# Designing a nanobody against YdiL

The target is the uncharacterized Escherichia coli protein YdiL: MNAYELQALRHIFAMTIDECATWIAQTGDSESWRQWENGKCAIPDRVVEQLLAMRQQRKKHLHAIIEKINNRIGNNTMRFFPDLTAFQRVYPDGNFIDWKIYQSVAAELYAHDLERLC

The starting nanobody, numbered sequentially rather than by an antibody scheme: QLQLQESGPGLVKPSETLSLTCTVSGGSVKSDDYDWGWIRQPPGKGLEWIGHISYPIYISYNPSLENRVTISVDTSKNQFSLKLSSVTAADTAVYYCARYGGSSRRADSFDYRGQGTLVTVSS

Folding the sequences together gives this model.
């Protein structure tokens, strides 16, 4: 994973650098994250592994939902969650990362005209 | 072996929130193979699909109800729930919880359904 791929995944998950430092790197060190995205420092293997796991989970969710959509009759709308608290009212066990994966998937489905959001 | 049981108030006042719970036994609401849904049948009418939830990847609603409906899951109690806000007499129906394992999302394409509970909206 290079600096551009790191930055691209952060945008895909709609996360700020501060959020990535807190929830992915688990250090709260936003300056180190900026240096990884600028190519100044190597990305730690543990951060790469976490991001690849998130990307894989995102792919798995997308494929499962697209199969449901392809086999349905009629239009449905998918719930979109403006904050973590709203997500946790539906999924009480859901954490910040689960919420961001969910939101990224919902956004992509809308962008491809596969789901409306509500 | 799998059983679905609806519970909640049978009478709801207009403008209030209808709240129902489905208790699942002989299966798990955390299974990613199934969708857990709510359907209803108003008096003298056909089945109407309300929405589905799968843990934790997808929640989808009937567009006609999307502004009033919330479905949620409680994995610790193996339950899922329906809340329908701002009810009117038109929301009087028999409400069913259901499991969907097939490819269709039609109201009648469930593989398991609860016995149903009548909810009447009345002053």
């Amino acid at each position: 994973m290079n600096a551009y791929e790191l930055q691209a995944l952060r945008h895909i998950f709609a996360m700020t650098i501060d959020e990535c430092a807190t929830w992915i790197a688990q250090t709260g060190d936003s300056e180190s994250w900026r240096q990884w995205e600028n190519g100044k420092c190597a990305i730690p293997d543990r951060v790469v592994e976490q991001l690849l796991a998130m990307r894989q989970q995102r792919k798995k969710h997308l494929h499962a939902i697209i199969e449901k959509i392809n086999n349905r009759i009629g239009n449905n709308t998918m719930r979109f969650f403006p904050d973590l608290t709203a997500f946790q009212r539906v999924y009480p066990d859901g954490n910040f990362i689960d919420w961001k994966i969910y939101q990224s998937v919902a956004a992509e489905l809308y962008a491809h005209d596969l789901e409306r959001l509500c | 072996q799998l059983q679905l049981q609806e519970s909640g108030p049978g009478l709801v006042k207009p403008s209030e929130t209808l709240s129902l719970t489905c208790t699942v036994s002989g299966g798990s609401v955390k299974s990613d193979d199934y969708d857990w849904g709510w359907i209803r049948q108003p008096p003298g009418k056909g089945l109407e699909w309300i929405g589905h939830i799968s843990y934790p990847i997808y929640i989808s609603y009937n567009p006609s109800l999307e502004n009033r409906v919330t479905i949620s899951v409680d994995t610790s109690k193996n339950q899922f729930s329906l809340k329908l806000s701002s009810v009117t007499a038109a929301d009087t129906a028999v409400y069913y919880c259901a499991r969907y394992g097939g490819s269709s999302r039609r109201a009648d394409s469930f593989d398991y359904r609860g016995q149903g509970t009548l909810v009447t909206v009345s002053s």

All structures and effects on binding described here are computed, not measured.

## Design 1

The binder takes two mutations, Tyr58 to Ser in CDR2 and Ser103 to Gly in CDR3. The tyrosine lies against target Ile65, Lys68 and Met78 and hydrogen-bonds to Arg72 and Glu115, while Ser103 touches target Asn71.

The design ranks lower than the starting nanobody, which remains the baseline. No reliable binding pose emerges. Losing the large ring is the likelier cause, though the mutations are not tested separately.

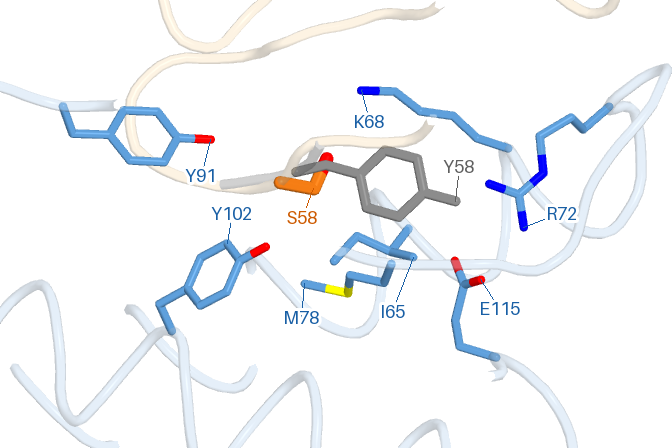
Tyr58 to Ser, with the old side chain gray, the new one orange, and target residues including Ile65, Met78 and Glu115 blue. Throughout, dashed lines are the polar contacts of just the one model drawn; only those that persist from model to model count as bonds in the text.

## Design 2

Ile59 to Leu alters a CDR2 residue that pairs its backbone with target Arg79 and rests against Arg79 and Phe81.

This design comes out far ahead in the prediction and becomes the baseline. Leucine keeps the Arg79 contacts, trades Phe81 for target Val90 and adds a backbone hydrogen bond to target Tyr102, although some framework contacts disappear. Branching farther from the backbone probably lets it fit more comfortably.

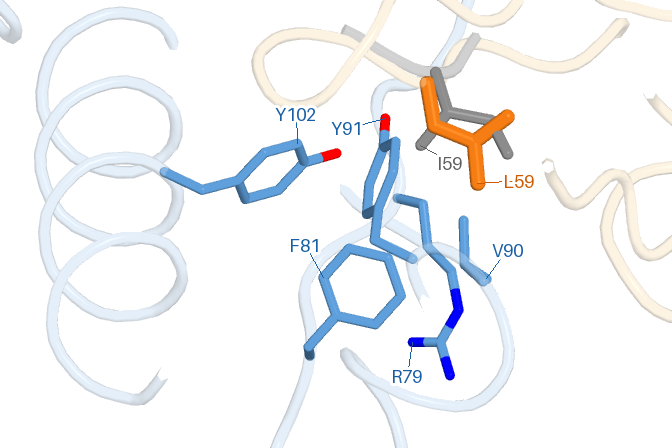
Ile59 to Leu beside target Arg79, Phe81, Val90 and Tyr102.

## Design 3

In CDR3, Ser104 to Leu enlarges a residue that only grazes target Asn71.

The ranking hardly moves, so serine stays. Leucine reaches target Lys68 and Arg72 and forms a backbone hydrogen bond with Asn71, but neighboring binder residues lose contacts with Asn71 and Arg72. The gains and losses may cancel.

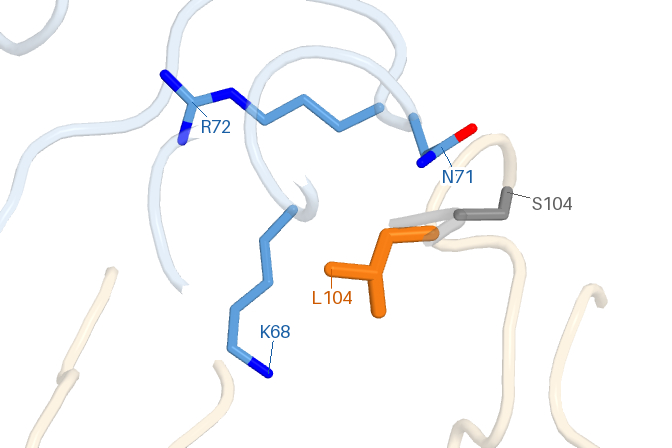
Ser104 to Leu near target Lys68, Asn71 and Arg72.

## Design 4

Tyr34 to Trp changes a CDR1 residue with no consistent target contact.

The design ranks about level with the baseline and is set aside. Tryptophan also fails to engage the target, and despite contact shifts elsewhere, a larger ring here appears to add little.

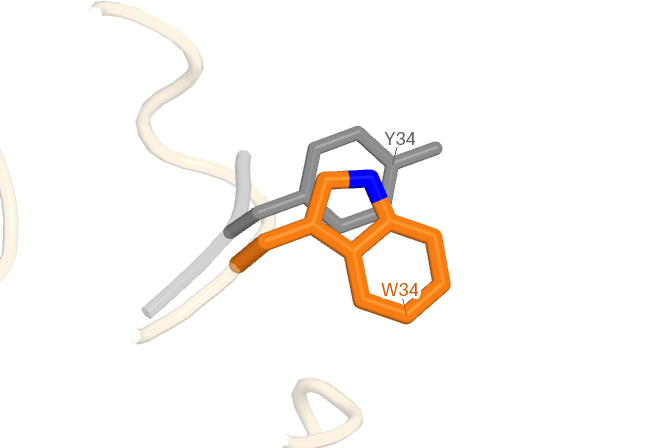
Tyr34 to Trp, with no target residue close enough to draw.

## Design 5

Two CDR2 neighbors change together, Ser54 to Ile and Tyr55 to Asn. The serine backbone hydrogen-bonds to target Tyr91, while the tyrosine leans on target Tyr91 and Asp93 and hydrogen-bonds to the latter.

The pair ranks far lower and is dropped. The nanobody can no longer be placed with confidence. Asparagine may be too short to replace the ring, or isoleucine may crowd the loop.

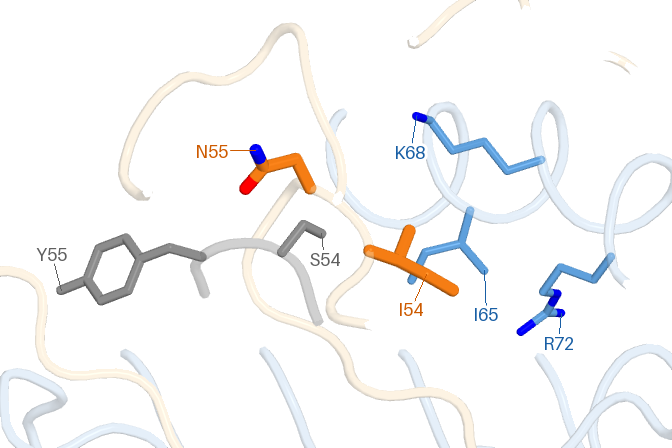
Ser54 to Ile and Tyr55 to Asn, with the old binder laid onto the new pose near target Ile65, Lys68 and Arg72.

## Design 6

Pro56 to Trp puts the largest side chain where a compact CDR2 proline touches target Tyr91.

In the prediction it comes out far behind, and proline stays. With no dependable pose, the reason is uncertain, but the bulky indole may not fit this site.

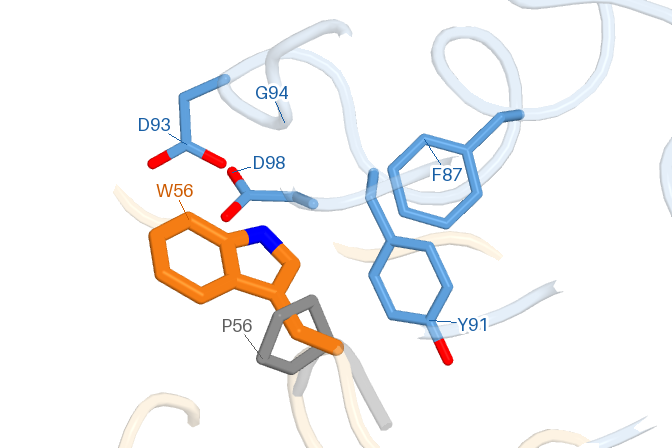
Pro56 to Trp beside target Phe87, Tyr91, Asp93 and Asp98.

## Design 7

This design combines Pro56 to Lys with Tyr58 to Gly. In the baseline, the proline touches target Tyr91, and the tyrosine side chain meets target Ile65, Met78 and Glu115.

The result is roughly a tie, and neither mutation is kept. Lysine extends along target Tyr91 and Asp93 to form a salt bridge with Asp98. Glycine retains only the backbone hydrogen bond to Tyr91. A gain at position 56 may be paying for the lost ring.

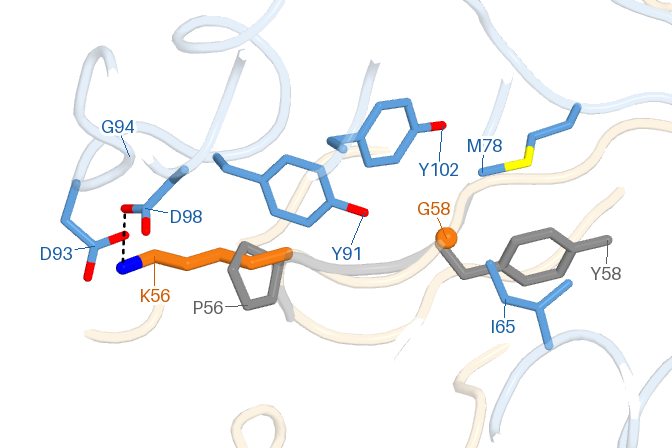
Pro56 to Lys and Tyr58 to Gly among target Ile65, Met78, Tyr91 and Asp98.

## Design 8

Tyr58 to Ile is paired with Arg105 to Glu in CDR3. The tyrosine bridges target Ile65, Met78 and Glu115, while the arginine lies against target Lys68 and Arg72, both positive like itself.

The design ranks far lower and is discarded. It yields no trustworthy pose. Glutamate should suit those positive neighbors, so suspicion falls on replacing a flat ring with a branched side chain, though neither mutation is isolated.

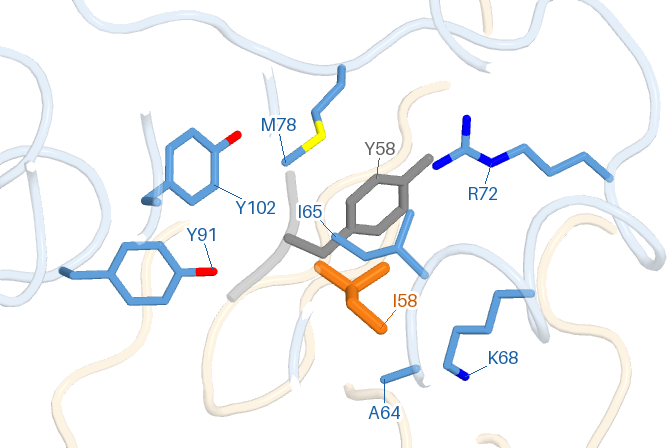
Tyr58 to Ile near target Ile65, Lys68, Arg72 and Met78.

## Design 9

Asp32 to Thr neutralizes a CDR1 residue that forms a salt bridge with target Lys60.

The prediction is essentially unchanged, and the baseline stands. Threonine loses the bridge and merely brushes target Lys68. The ion pair is probably worth little, as is common where water competes for the charges.

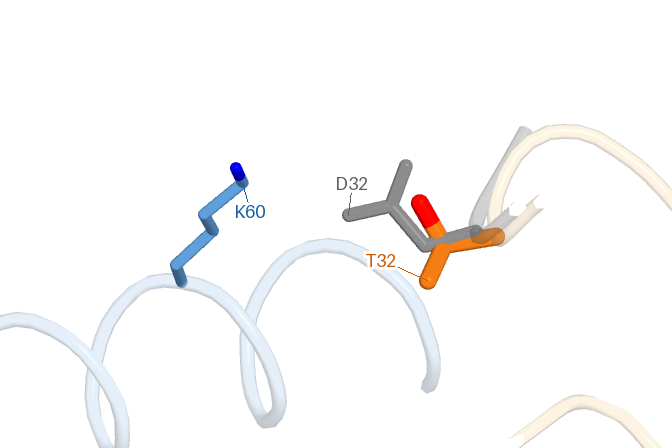
Asp32 to Thr beside target Lys60.

## Design 10

Tyr58 to Arg replaces the binder ring that covers target Ile65 and Met78 and hydrogen-bonds to Glu115.

Arginine comes out behind in the prediction, so tyrosine stays. The new side chain still touches both hydrophobic residues and forms a salt bridge with Glu115, but it also sits close to target Arg72. Repulsion there, or the missing ring, may outweigh the bridge.

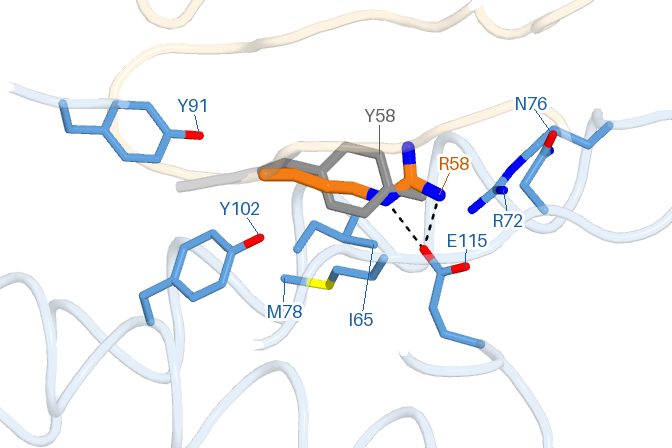
Tyr58 to Arg among target Ile65, Arg72, Met78 and Glu115.

## Design 11

Leu59 to Ile comes with Arg105 to Gly. The leucine contacts target Arg79 and Val90, and the arginine contacts target Lys68 and Arg72.

Together they rank lower, and neither is carried forward. Isoleucine leaves Val90 for target Phe81 and Tyr102, while glycine gives up nearly all the arginine's contact. Since this reverses the mutation of design 2, position 59 is the likely cause.

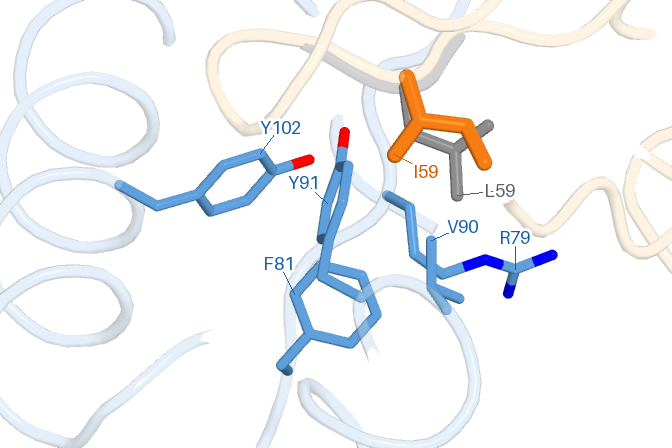
Leu59 to Ile near target Arg79, Phe81, Val90 and Tyr102.

## Design 12

Asp35 to Trp in CDR1 accompanies Pro56 to Leu in CDR2. The aspartate forms a salt bridge with target Lys68, and the proline touches only target Tyr91.

This design ranks far higher and becomes the baseline. Tryptophan rests against Lys68 without the bridge, and leucine spans target Phe87, Tyr91 and Asp98. A flexible hydrophobic chain meeting two aromatic rings plausibly explains the gain, but this design alone cannot assign the credit.

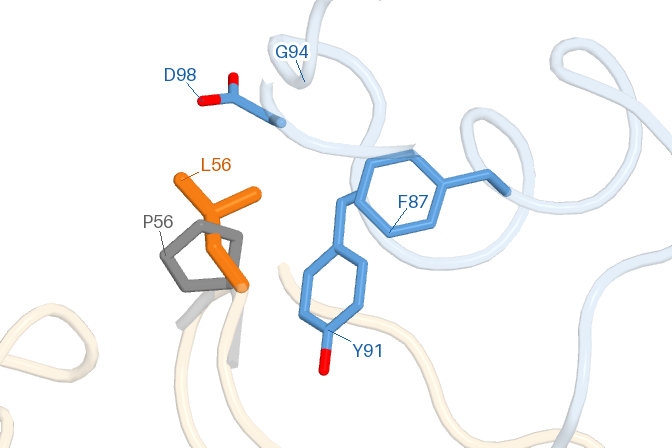
Pro56 to Leu beside target Phe87, Tyr91 and Asp98.

## Design 13

The mutations are Asp33 to Glu in CDR1 and Tyr100 to Met in CDR3. The aspartate backbone hydrogen-bonds to target Lys68, whereas the tyrosine has no lasting contact.

The design comes out about even and is not adopted. Methionine reaches target Ile73, but glutamate makes no stable contact, and binder Asp32 loses its bridge to target Lys60. These small changes may offset one another.

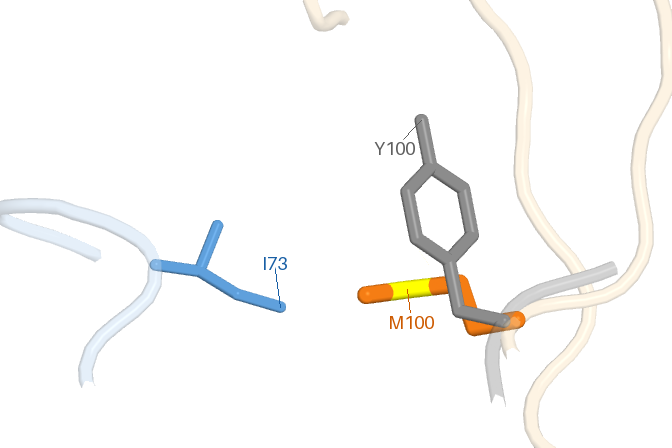
Tyr100 to Met beside target Ile73.

## Design 14

Trp35 to Asp restores the original CDR1 residue, alongside Arg105 to Gly. The tryptophan lies against target Lys68, and the arginine now only skims target Asn70 and Asn71.

The pair comes out slightly ahead in the prediction and becomes the baseline. Aspartate recovers its salt bridge with Lys68, while glycine scarcely reaches target Arg72. Either mutation could help by making the binder less positive near these basic residues. Tryptophan appears dispensable, which points to Leu56 as the main contributor in design 12.

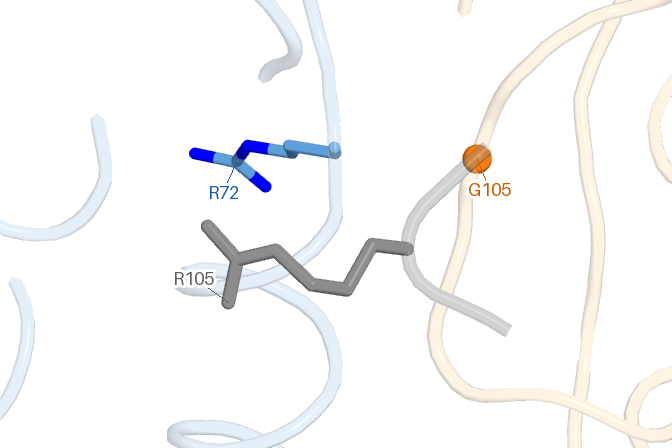
Arg105 to Gly near target Arg72, with the old binder laid onto the new pose.

## Design 15

Ser54 to Gln and Leu56 to Lys both alter CDR2. The serine backbone bonds to target Tyr91, and the leucine contacts target Phe87, Tyr91 and Asp98.

The design ranks about the same, leaving the baseline in place. Glutamine keeps the backbone bond and adds a hydrogen bond to target Lys68. Lysine gives up Phe87 but again forms a salt bridge with Asp98, suggesting a second way to occupy this site, although glutamine may be compensating.

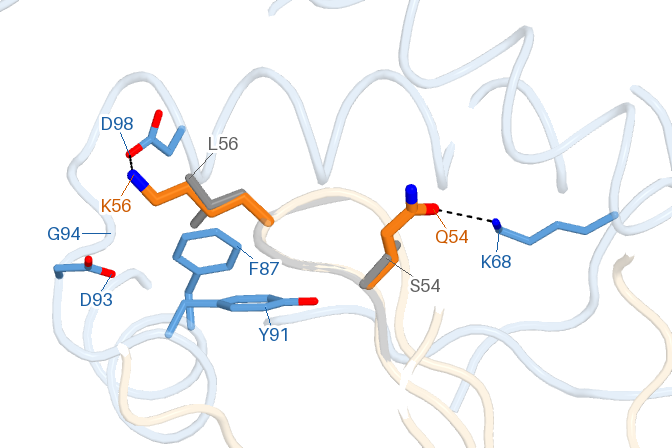
Ser54 to Gln and Leu56 to Lys among target Lys68, Phe87, Tyr91 and Asp98.

## Design 16

Leu56 to Phe is combined with Leu59 to Val. The first leucine meets target Phe87, Tyr91 and Asp98, and the second meets target Arg79 and Val90.

The prediction puts this design far behind, so both leucines stay. Phenylalanine loses Phe87 and picks up target Asp93 and Gly94. Valine exchanges Val90 for Tyr91, and binder Tyr58 loses its backbone bond to that residue. Both could hurt: phenylalanine is rigid and bulky like the earlier tryptophan at 56, and valine branches near the backbone like isoleucine.

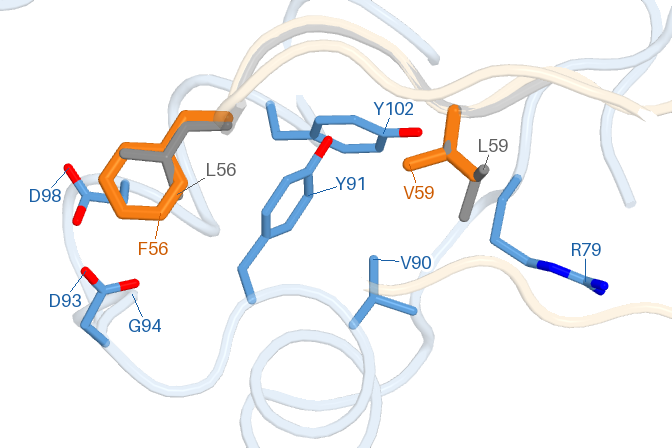
Leu56 to Phe and Leu59 to Val near target Arg79, Val90, Tyr91 and Asp98.

## Design 17

Ile53 to Met joins Tyr58 to Trp in CDR2. The isoleucine touches target Tyr91, while the tyrosine lies over target Ile65, Lys68 and Met78 and hydrogen-bonds to Arg72 and Glu115.

The design ranks slightly lower and is not kept. Methionine nearly loses Tyr91. Tryptophan preserves much of the ring's contact and the Glu115 bond, but not the Arg72 bond, and binder Tyr55 lets go of target Asp93. Any of these losses could explain the small decline.

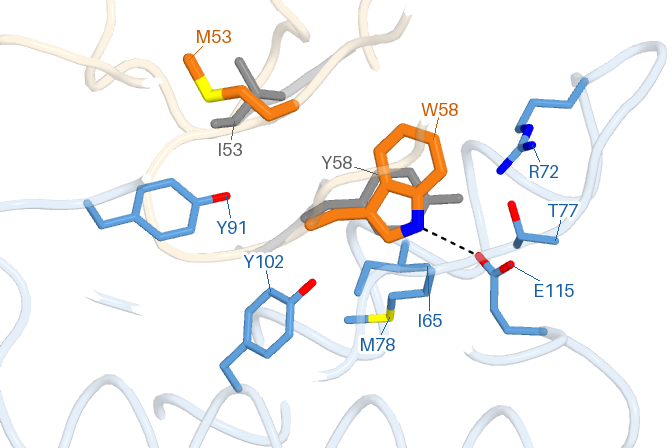
Ile53 to Met and Tyr58 to Trp among target Ile65, Arg72, Met78, Tyr91 and Glu115.

## Design 18

Leu59 to Ile is now made alone, at the binder position touching target Arg79 and Val90.

It ranks lower, and leucine is retained. Isoleucine keeps both contacts and adds target Phe81 and Tyr91, yet binder Tyr58 loses its backbone bond to Tyr91. More contacts need not mean a better fit: branching at the beta carbon may disturb the neighboring backbone.

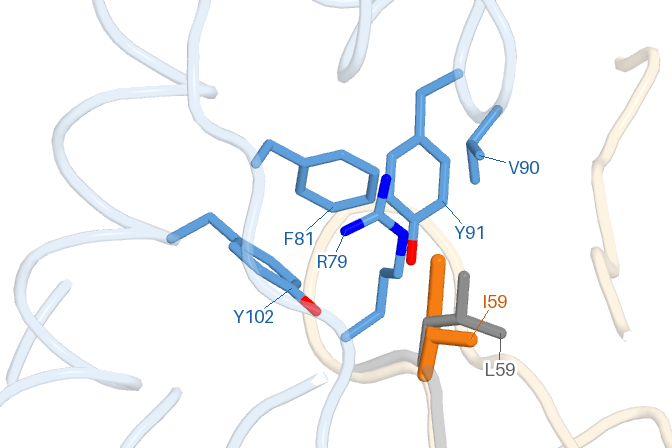
Leu59 to Ile beside target Arg79, Phe81, Val90 and Tyr91.

## What the predictions favor

The best design overall is design 14, which ranks far higher than the start and has a confidently predicted interface. It carries Pro56 to Leu, Ile59 to Leu and Arg105 to Gly: QLQLQESGPGLVKPSETLSLTCTVSGGSVKSDDYDWGWIRQPPGKGLEWIGHISYLIYLSYNPSLENRVTISVDTSKNQFSLKLSSVTAADTAVYYCARYGGSSGRADSFDYRGQGTLVTVSS

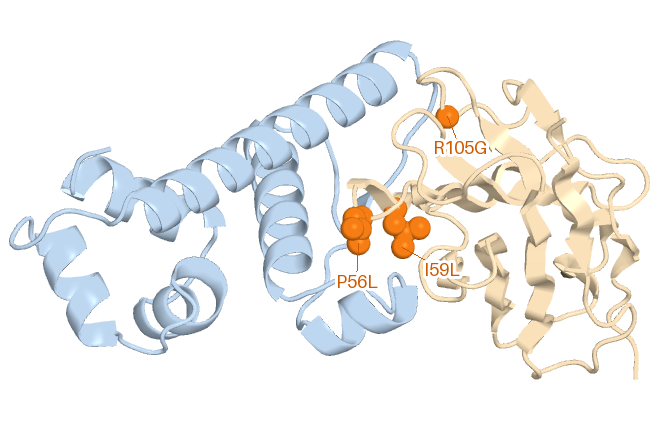
The whole final complex, with the target pale blue, the binder pale orange and the side chains that differ from the start as orange spheres.

CDR2 and the adjoining framework carry the modelled interface. Binder Leu59, Tyr61 and Val73 pair their backbones with target Arg79, Thr77 and Val90, respectively, and several CDR2 residues gather around target Tyr91. Designs that change only CDR1 or CDR3 move the ranking little, with a slight preference for Asp35 together with Gly105 near the target's basic Lys68 and Arg72.

The predictions favor leucine at binder position 59, against target Arg79 and Val90. At 56 they favor a flexible, nonaromatic side chain: leucine reaching target Phe87 and Tyr91, or possibly lysine reaching Asp98. At 58 they favor tyrosine, whose ring covers target Ile65 and Met78 while its hydroxyl can bond to Arg72 and Glu115.

They argue against beta-branched residues at 59, large aromatics at 56 and arginine at 58. Designs with smaller residues at 58 at best break even, and replacing Ser54 and Tyr55 together with isoleucine and asparagine carries a large predicted cost.